# Substitutions in a nanobody against an EthD domain

The nanobody covered a surface of an EthD domain-containing protein from Herpotrichiellaceae where helices lie beside a group of strands. The patch mixed aliphatic and aromatic side chains with charged ones of both signs. Every structure and outcome described here was computed, and no affinity measurement backs any of them.

Target sequence: MHTTFAFLVKQPHLSTQEFITYYETKHIPMINRLAGPENQPLVYKRRYTHRDDPAFVFVTASVDASGAPVSTTTGSHGDDGATAHGSKVEAHPGNIDFDVMTEIGFADKEGKARWLAALYQGENAKLVMEDEARFIWRERTRAVVVEEFVSFG

Starting nanobody, 125 residues: QVQLQESGGGLVQAGGSLRLSCAASGRTSSDYQIGWFRKAPGKEREFVAAIFLDVGVTYYADSVKGRFAFSRDNAKNTVYLQMNSLKPEDTAVYYCVAGNGFFFGSPSKDDWKYWGQGTQVTVSS

Numbering runs sequentially along each chain and follows no antibody scheme. In the starting model, the binder's CDR2 lay along the target helix running from Lys109 to Tyr120, while CDR3 reached the target's strands and the region around its Arg138. Each round altered the best design so far, which I call the template, and was judged against it.

## Round 1: Tyr59Val

Tyr59Val, compared with the starting template, was predicted to reduce affinity for the target. This CDR2 tyrosine had rested against the target's Tyr120, and valine still touched it. A short branched side chain probably made a poorer partner for that ring than another aromatic did. The binder's Asp62 also moved away from the like charge of the target's Glu123, but the substitution was dropped.

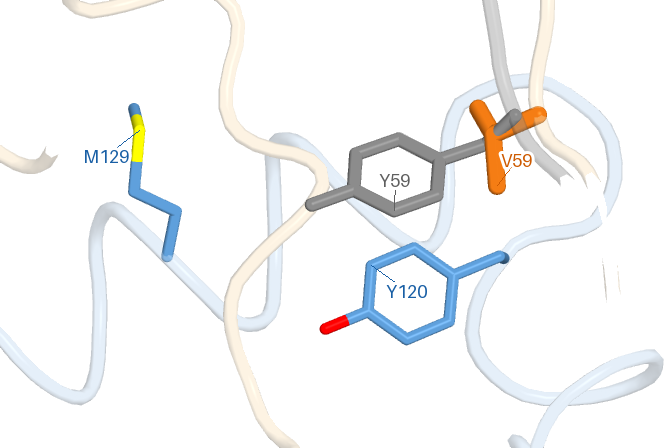
Tyr59Val near the target's Tyr120 and Met129, with the old side chain in gray, the new one in orange and target residues in blue. Here and below, any dashes link polar atoms that lie close in one sampled model; the discussion ignores those that don't recur across predictions.

## Round 2: Tyr59Ala, Phe102Val, Phe103Tyr and Asp111Glu

After Tyr59Ala, Phe102Val, Phe103Tyr and Asp111Glu, the binder likely bound far more loosely. No reliable pose emerged, so there were no new contacts to read. Besides Tyr59, the set altered CDR3 residues that had met the target's Ala6 (Phe102), its Thr4, Ile104 and Trp115 (Phe103), and its Arg138 (Asp111). Lost hydrophobic surface was a plausible cause, though no single substitution could be blamed.

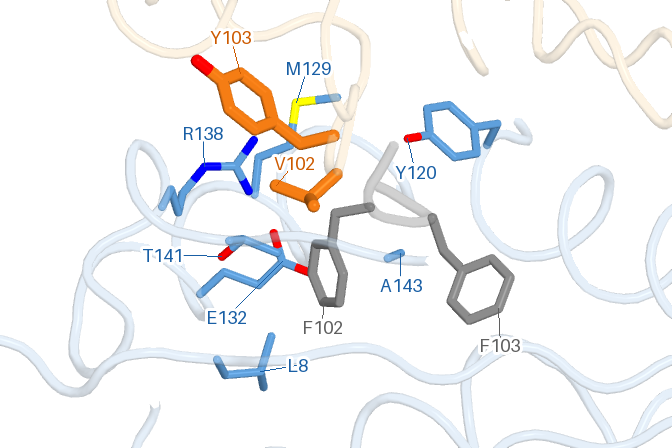
Phe103Tyr and Phe102Val laid onto the template's pose, near target residues including Leu8, Glu132, Arg138 and Thr141.

## Round 3: Ser30Asp and Phe102Ala

Swapping in Ser30Asp and Phe102Ala gave a design expected to bind much like the template. Position 30, in CDR1, made no lasting contact as either residue. The binder's Phe102 had leaned on the target's Ala6, whereas alanine only grazed the target's Thr141. That ring seemed to contribute little here, and the template stayed unchanged.

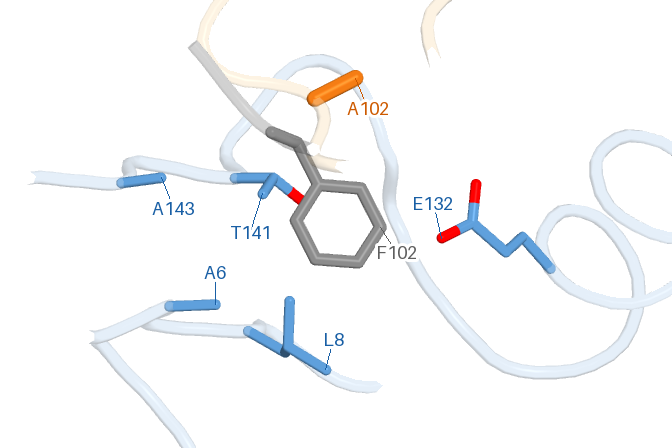
Phe102Ala with the target's Ala6, Leu8, Glu132, Thr141 and Ala143.

## Round 4: Tyr59Ile

With Tyr59Ile in place, modelled binding was weaker than for the template. Isoleucine kept the contact with the target's Tyr120, and the binder's Asp54 gained one with the target's Val145. Since valine had also lost ground, greasiness alone seemed insufficient at position 59, which probably preferred the reach and flat face of tyrosine.

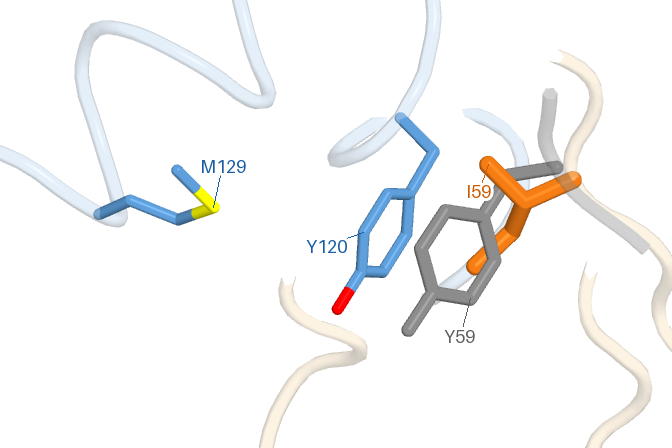
Tyr59Ile beside the target's Tyr120 and Met129.

## Round 5: Val55Ile and Asp111Glu

Val55Ile with Asp111Glu was predicted to lower affinity. The binder's Val55 had nestled among the target's Lys109, Lys112 and Ala113, but isoleucine reached only Ala113. Glu111 kept the aspartate's salt bridge to the target's Arg138.

The pose shifted, separating the binder's Phe52 and Tyr59 from the target's Tyr120 and breaking the bridge from the binder's Asp54 to the target's Lys112. Either longer side chain could have pushed CDR2 off its seat, and neither was kept.

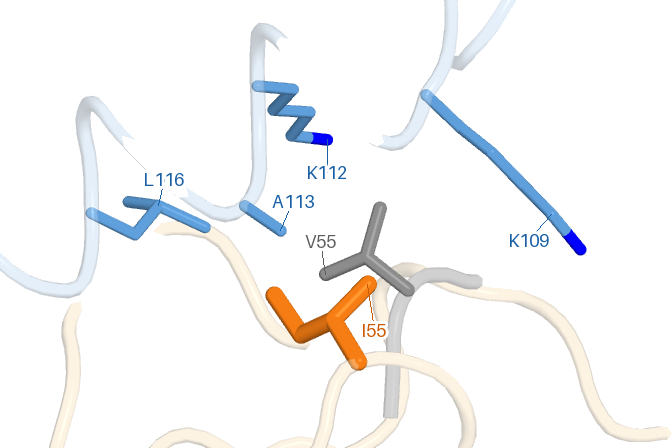
Val55Ile against the target's Lys109, Lys112, Ala113 and Leu116.

## Round 6: Ser29Gly and Phe52Tyr

After Ser29Gly and Phe52Tyr, the binder likely bound as before. In CDR1, glycine gave up a glancing contact with the target's Ala143. In CDR2, Phe52 had lain on the target's Leu116 and Tyr120; tyrosine kept Leu116, left Tyr120 and hydrogen-bonded to the target's Lys112.

Elsewhere, the binder's Asn100 gained a hydrogen bond to the backbone of the target's Thr141, while its Gly105 lost one to the target's Tyr120. Gains and losses apparently cancelled, and the template stood.

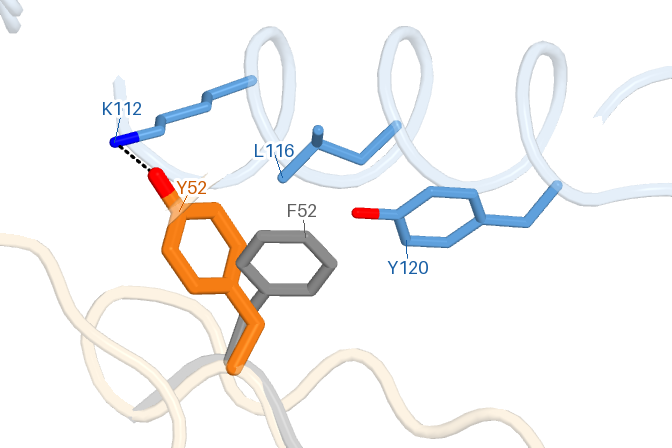
Phe52Tyr with the target's Lys112, Leu116 and Tyr120.

## Round 7: Ser29Ile, Val55Asp, Phe102His and Gly105His

Swapping in Ser29Ile, Val55Asp, Phe102His and Gly105His produced a far weaker binder by prediction, with no dependable pose. The set put a charge where the binder's Val55 had packed against the helix, made position 102 more polar, and added a ring at Gly105, whose backbone had bonded to the target's Tyr120. Any of these might have disturbed the fit, but their effects could not be separated.

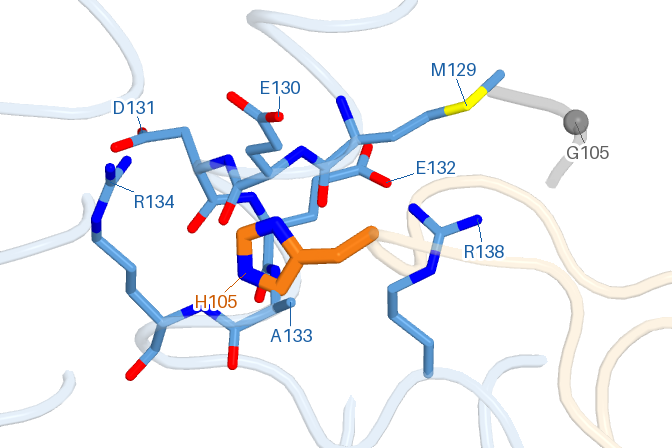
Gly105His laid onto the template's pose, near the target's Met129 to Arg134 and Arg138.

## Round 8: Gly105Ala

With Gly105Ala in place, computed binding was about the same as the template's. Alanine preserved this CDR3 position's backbone hydrogen bond to the target's Tyr120 and added packing against that residue, while the binder's Tyr59 picked up the target's Ala125. There was evidently room for a side chain, but a methyl group brought no clear benefit and was not retained.

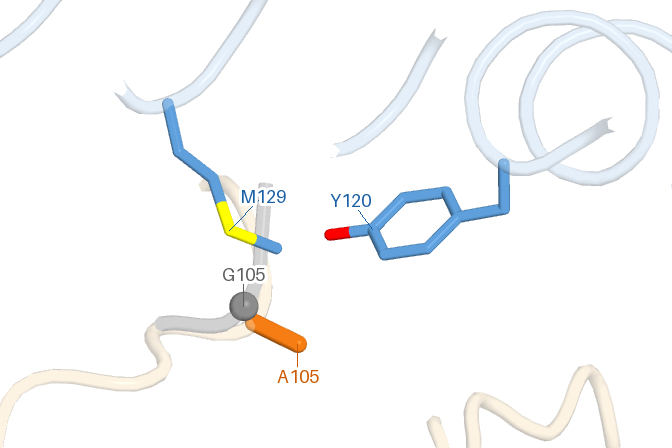
Gly105Ala near the target's Tyr120 and Met129.

## Round 9: Pro107Glu and Asp110Lys

Pro107Glu with Asp110Lys was predicted to enhance affinity. The binder's Asp110 had sat against the target's Glu139, acid beside acid, and lysine turned that encounter into a salt bridge. Glu107 packed on the target's Met129, as proline had, and the framework's Lys65 gained a hydrogen bond to the backbone of the target's Gly122.

The charge reversal was the most natural explanation, although neither CDR3 substitution was tested alone. Both entered the template.

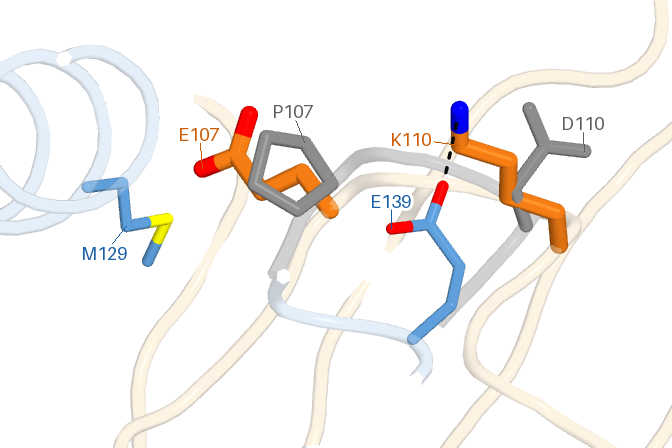
Asp110Lys and Pro107Glu with the target's Glu139 and Met129.

## Round 10: Phe52Gln and Phe103Tyr

After Phe52Gln and Phe103Tyr, the binder likely bound about as well as the new template, though in a shifted pose. Gln52 held the target's Leu116 but lost its Tyr120. The binder's Phe103 had packed among the target's Thr4, Ile104, Trp115 and Ala143; tyrosine lay instead against the target's Glu132, Arg138 and Thr141, hydrogen-bonding to the last.

The hydroxyl may have favored these more polar surroundings. The binder's Asp31 also gained contacts with the target's Ala143 and Val144, perhaps offsetting lost packing. The pair was not carried forward.

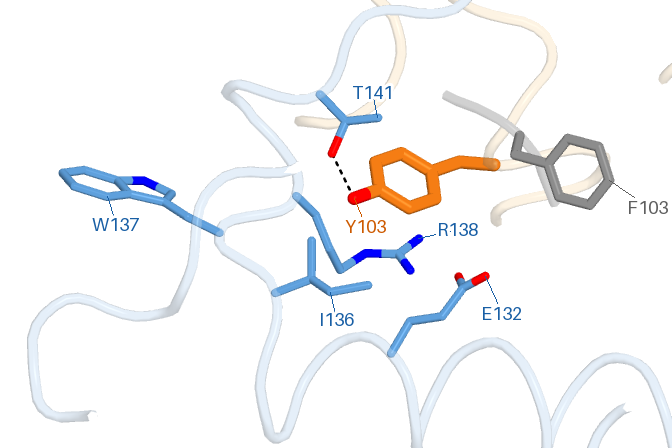
Phe103Tyr, with the old binder laid onto the new pose, near the target's Glu132, Ile136, Trp137, Arg138 and Thr141.

## Round 11: Asp111Trp

Swapping in Asp111Trp gave a stronger predicted binder. In this template, the binder's Asp111 no longer bridged to the target's Arg138 and merely sat near the like charge of its Glu139. Tryptophan removed that repulsion, packed on Arg138 and hydrogen-bonded to its backbone, a reasonable trade for an unpaired acid.

The binder's Asp31 also engaged the target's Thr4, Ala143 and Val144, while its Phe104 left the target's Trp115 and Glu132, so the gain may not have been purely local. Trp111 joined the template.

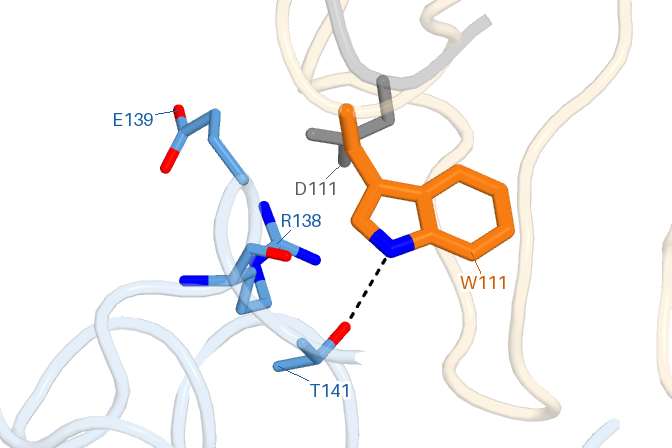
Asp111Trp with the target's Arg138, Glu139 and Thr141.

## Round 12: Phe104Met

With Phe104Met in place, binding was expected to be roughly unchanged. This CDR3 phenylalanine had packed on the target's Tyr120, Ala125 and Met129, with backbone hydrogen bonds to the target's Tyr120 and Arg138. The pose shifted, and the flexible methionine settled against the target's Glu132 and Thr141.

The binder's Tyr59 took over Met129, while its Asp31 lost the contacts just gained. The two arrangements seemed comparable, and the template kept Phe104.

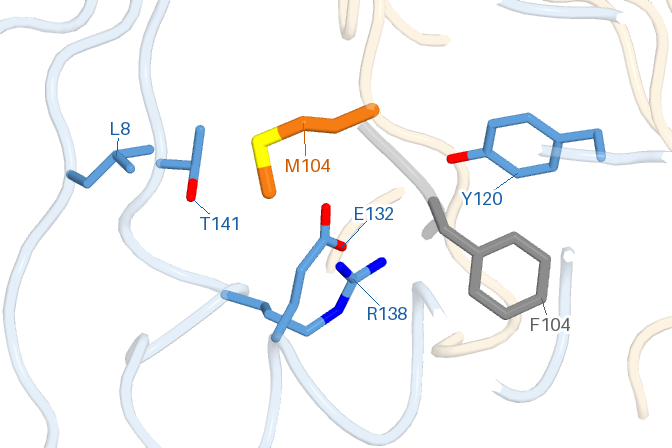
Phe104Met, with the old binder laid onto the new pose, near the target's Leu8, Tyr120, Glu132, Arg138 and Thr141.

## Round 13: Lys113Asp

Lys113Asp was predicted to reduce affinity. This CDR3 lysine had made no persistent contact, while aspartate brushed the target's Glu139 and Arg142. The binder's Asn100 lost its hold on the target's Arg142 and Ala143, and its Asp54 lost a salt bridge to the target's Lys109. Added negative charge near Glu139 may have unsettled the loop, so lysine stayed.

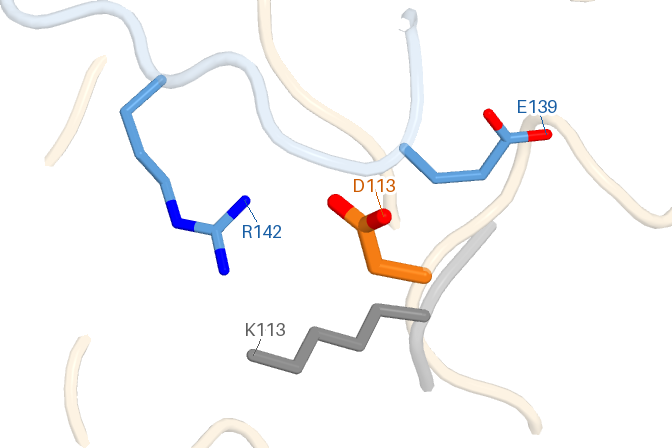
Lys113Asp near the target's Glu139 and Arg142.

## Round 14: Phe52Ser, Asn100Arg, Phe102Tyr and Phe104His

After Phe52Ser, Asn100Arg, Phe102Tyr and Phe104His, the binder likely bound much more loosely, and no trustworthy pose was found. In the template, the binder's Phe102 had come to pack on the target's Thr4, Ala6, Ile104 and Trp115, while its Phe52 and Phe104 both met the target's Tyr120. All these positions became more polar, and arginine replaced an asparagine lying against the target's Arg142. Lost packing and charge repulsion were both plausible, but neither was isolated.

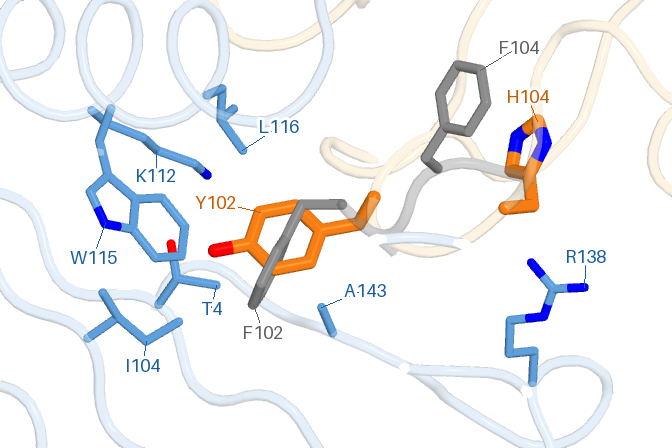
Phe102Tyr and Phe104His with target residues including Thr4, Ile104, Trp115, Leu116 and Arg138.

## Round 15: Phe102Ala, Phe104Met, Gly105Ile and Trp111Asp

Swapping in Phe102Ala, Phe104Met, Gly105Ile and Trp111Asp yielded a binder predicted to be stronger. Ala102 made only light contacts, and the binder's Phe103 gained the target's Ile104, previously covered by Phe102. Met104 again lay on the target's Glu132 and Thr141. Where Gly105 had lacked a stable contact in this template, isoleucine packed on the target's Tyr120 and hydrogen-bonded to it through the backbone. The binder's Tyr59 added the target's Ala125 and Met129.

The restored Asp111 formed a salt bridge to the target's Arg138, unlike the aspartate replaced in round 11. Because Met104 alone had been neutral and the others were not isolated here, I read the gain as a joint repacking of CDR3. The whole set entered the template.

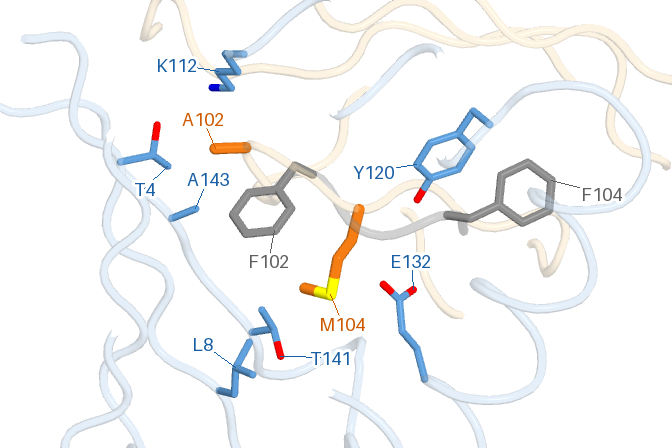
Phe104Met and Phe102Ala, with the old binder laid onto the new pose, near target residues including Thr4, Tyr120, Glu132 and Thr141.

## Round 16: Thr58Ala, Ala102Phe, Ile105Ala and Ser108Asp

With Thr58Ala, Ala102Phe, Ile105Ala and Ser108Asp in place, modelled binding was far weaker than for the template. The binder's positions 58 and 108 had no sustained target contact before or after. The returning Phe102 only skimmed the target's Arg138 and Ala143. Ala105 still met the target's Tyr120 and added a backbone hydrogen bond to its Arg138, but the binder's Tyr59 lost the target's Tyr120 and Ala125.

Thinner packing around Tyr120 may have contributed, though the contacts did not fully explain so large a drop. The set was discarded.

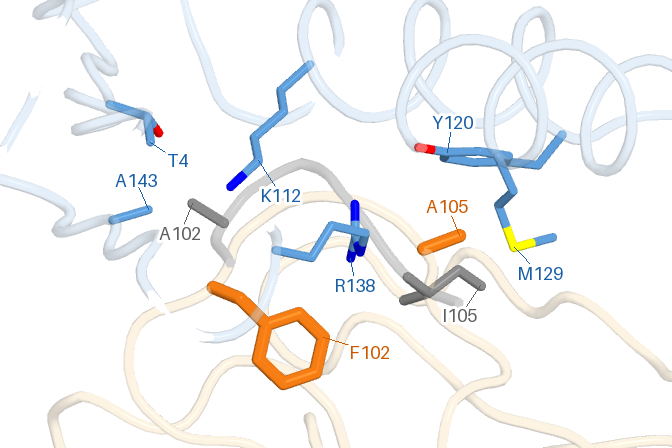
Ile105Ala and Ala102Phe with target residues including Tyr120, Met129, Arg138 and Ala143.

## The best design and what the target wants

The round 15 design was the best overall, with a confidently modelled interface and far better predicted binding than the start. It carried Phe102Ala, Phe104Met, Gly105Ile, Pro107Glu and Asp110Lys, with position 111 back at aspartate.

Final sequence: QVQLQESGGGLVQAGGSLRLSCAASGRTSSDYQIGWFRKAPGKEREFVAAIFLDVGVTYYADSVKGRFAFSRDNAKNTVYLQMNSLKPEDTAVYYCVAGNGAFMISESKKDWKYWGQGTQVTVSS

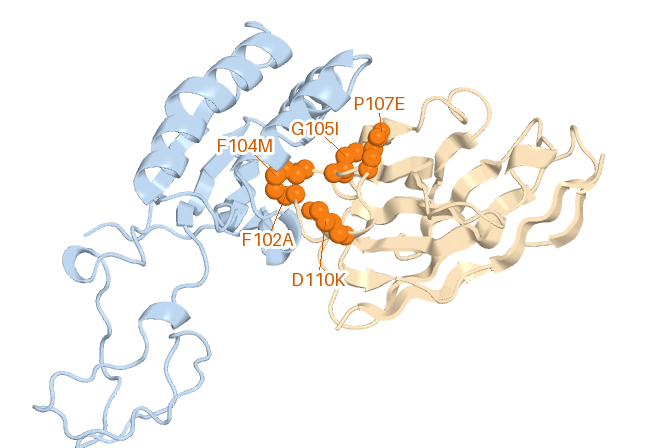
The whole final complex, with the target in pale blue, the binder in pale orange and side chains that differ from the start as orange spheres.

The predictions favored hydrophobic cover along the target's helix, supplied by the binder's Val55, Val57 and Phe52, with its Asp54 pairing with the target's Lys112. The target's Tyr120 was a focal point, met by the binder's Phe52, Tyr59 and Ile105. The binder's Phe103 covered the target's Thr4, Ala6, Ile104 and Trp115, flanked by a small residue at 102 and a flexible methionine at 104, while its Asp31 held the target's strand at Val144 and Val145.

Around this core, the models favored complementary charges: the binder's Lys110 against the target's Glu139, its Glu107 against the target's Lys126, and its Asp111 against the target's Arg138. Tryptophan at 111 had served better when that last bridge was absent.

The predictions argued against branched aliphatic residues at binder position 59, an unpaired acid near the target's Glu139, and lengthening positions 55 and 111 together. They also disfavored making several hydrophobic contact residues smaller or more polar at once, although the repacking of CDR3 showed that some of its rings could be exchanged when neighboring side chains took over their contacts.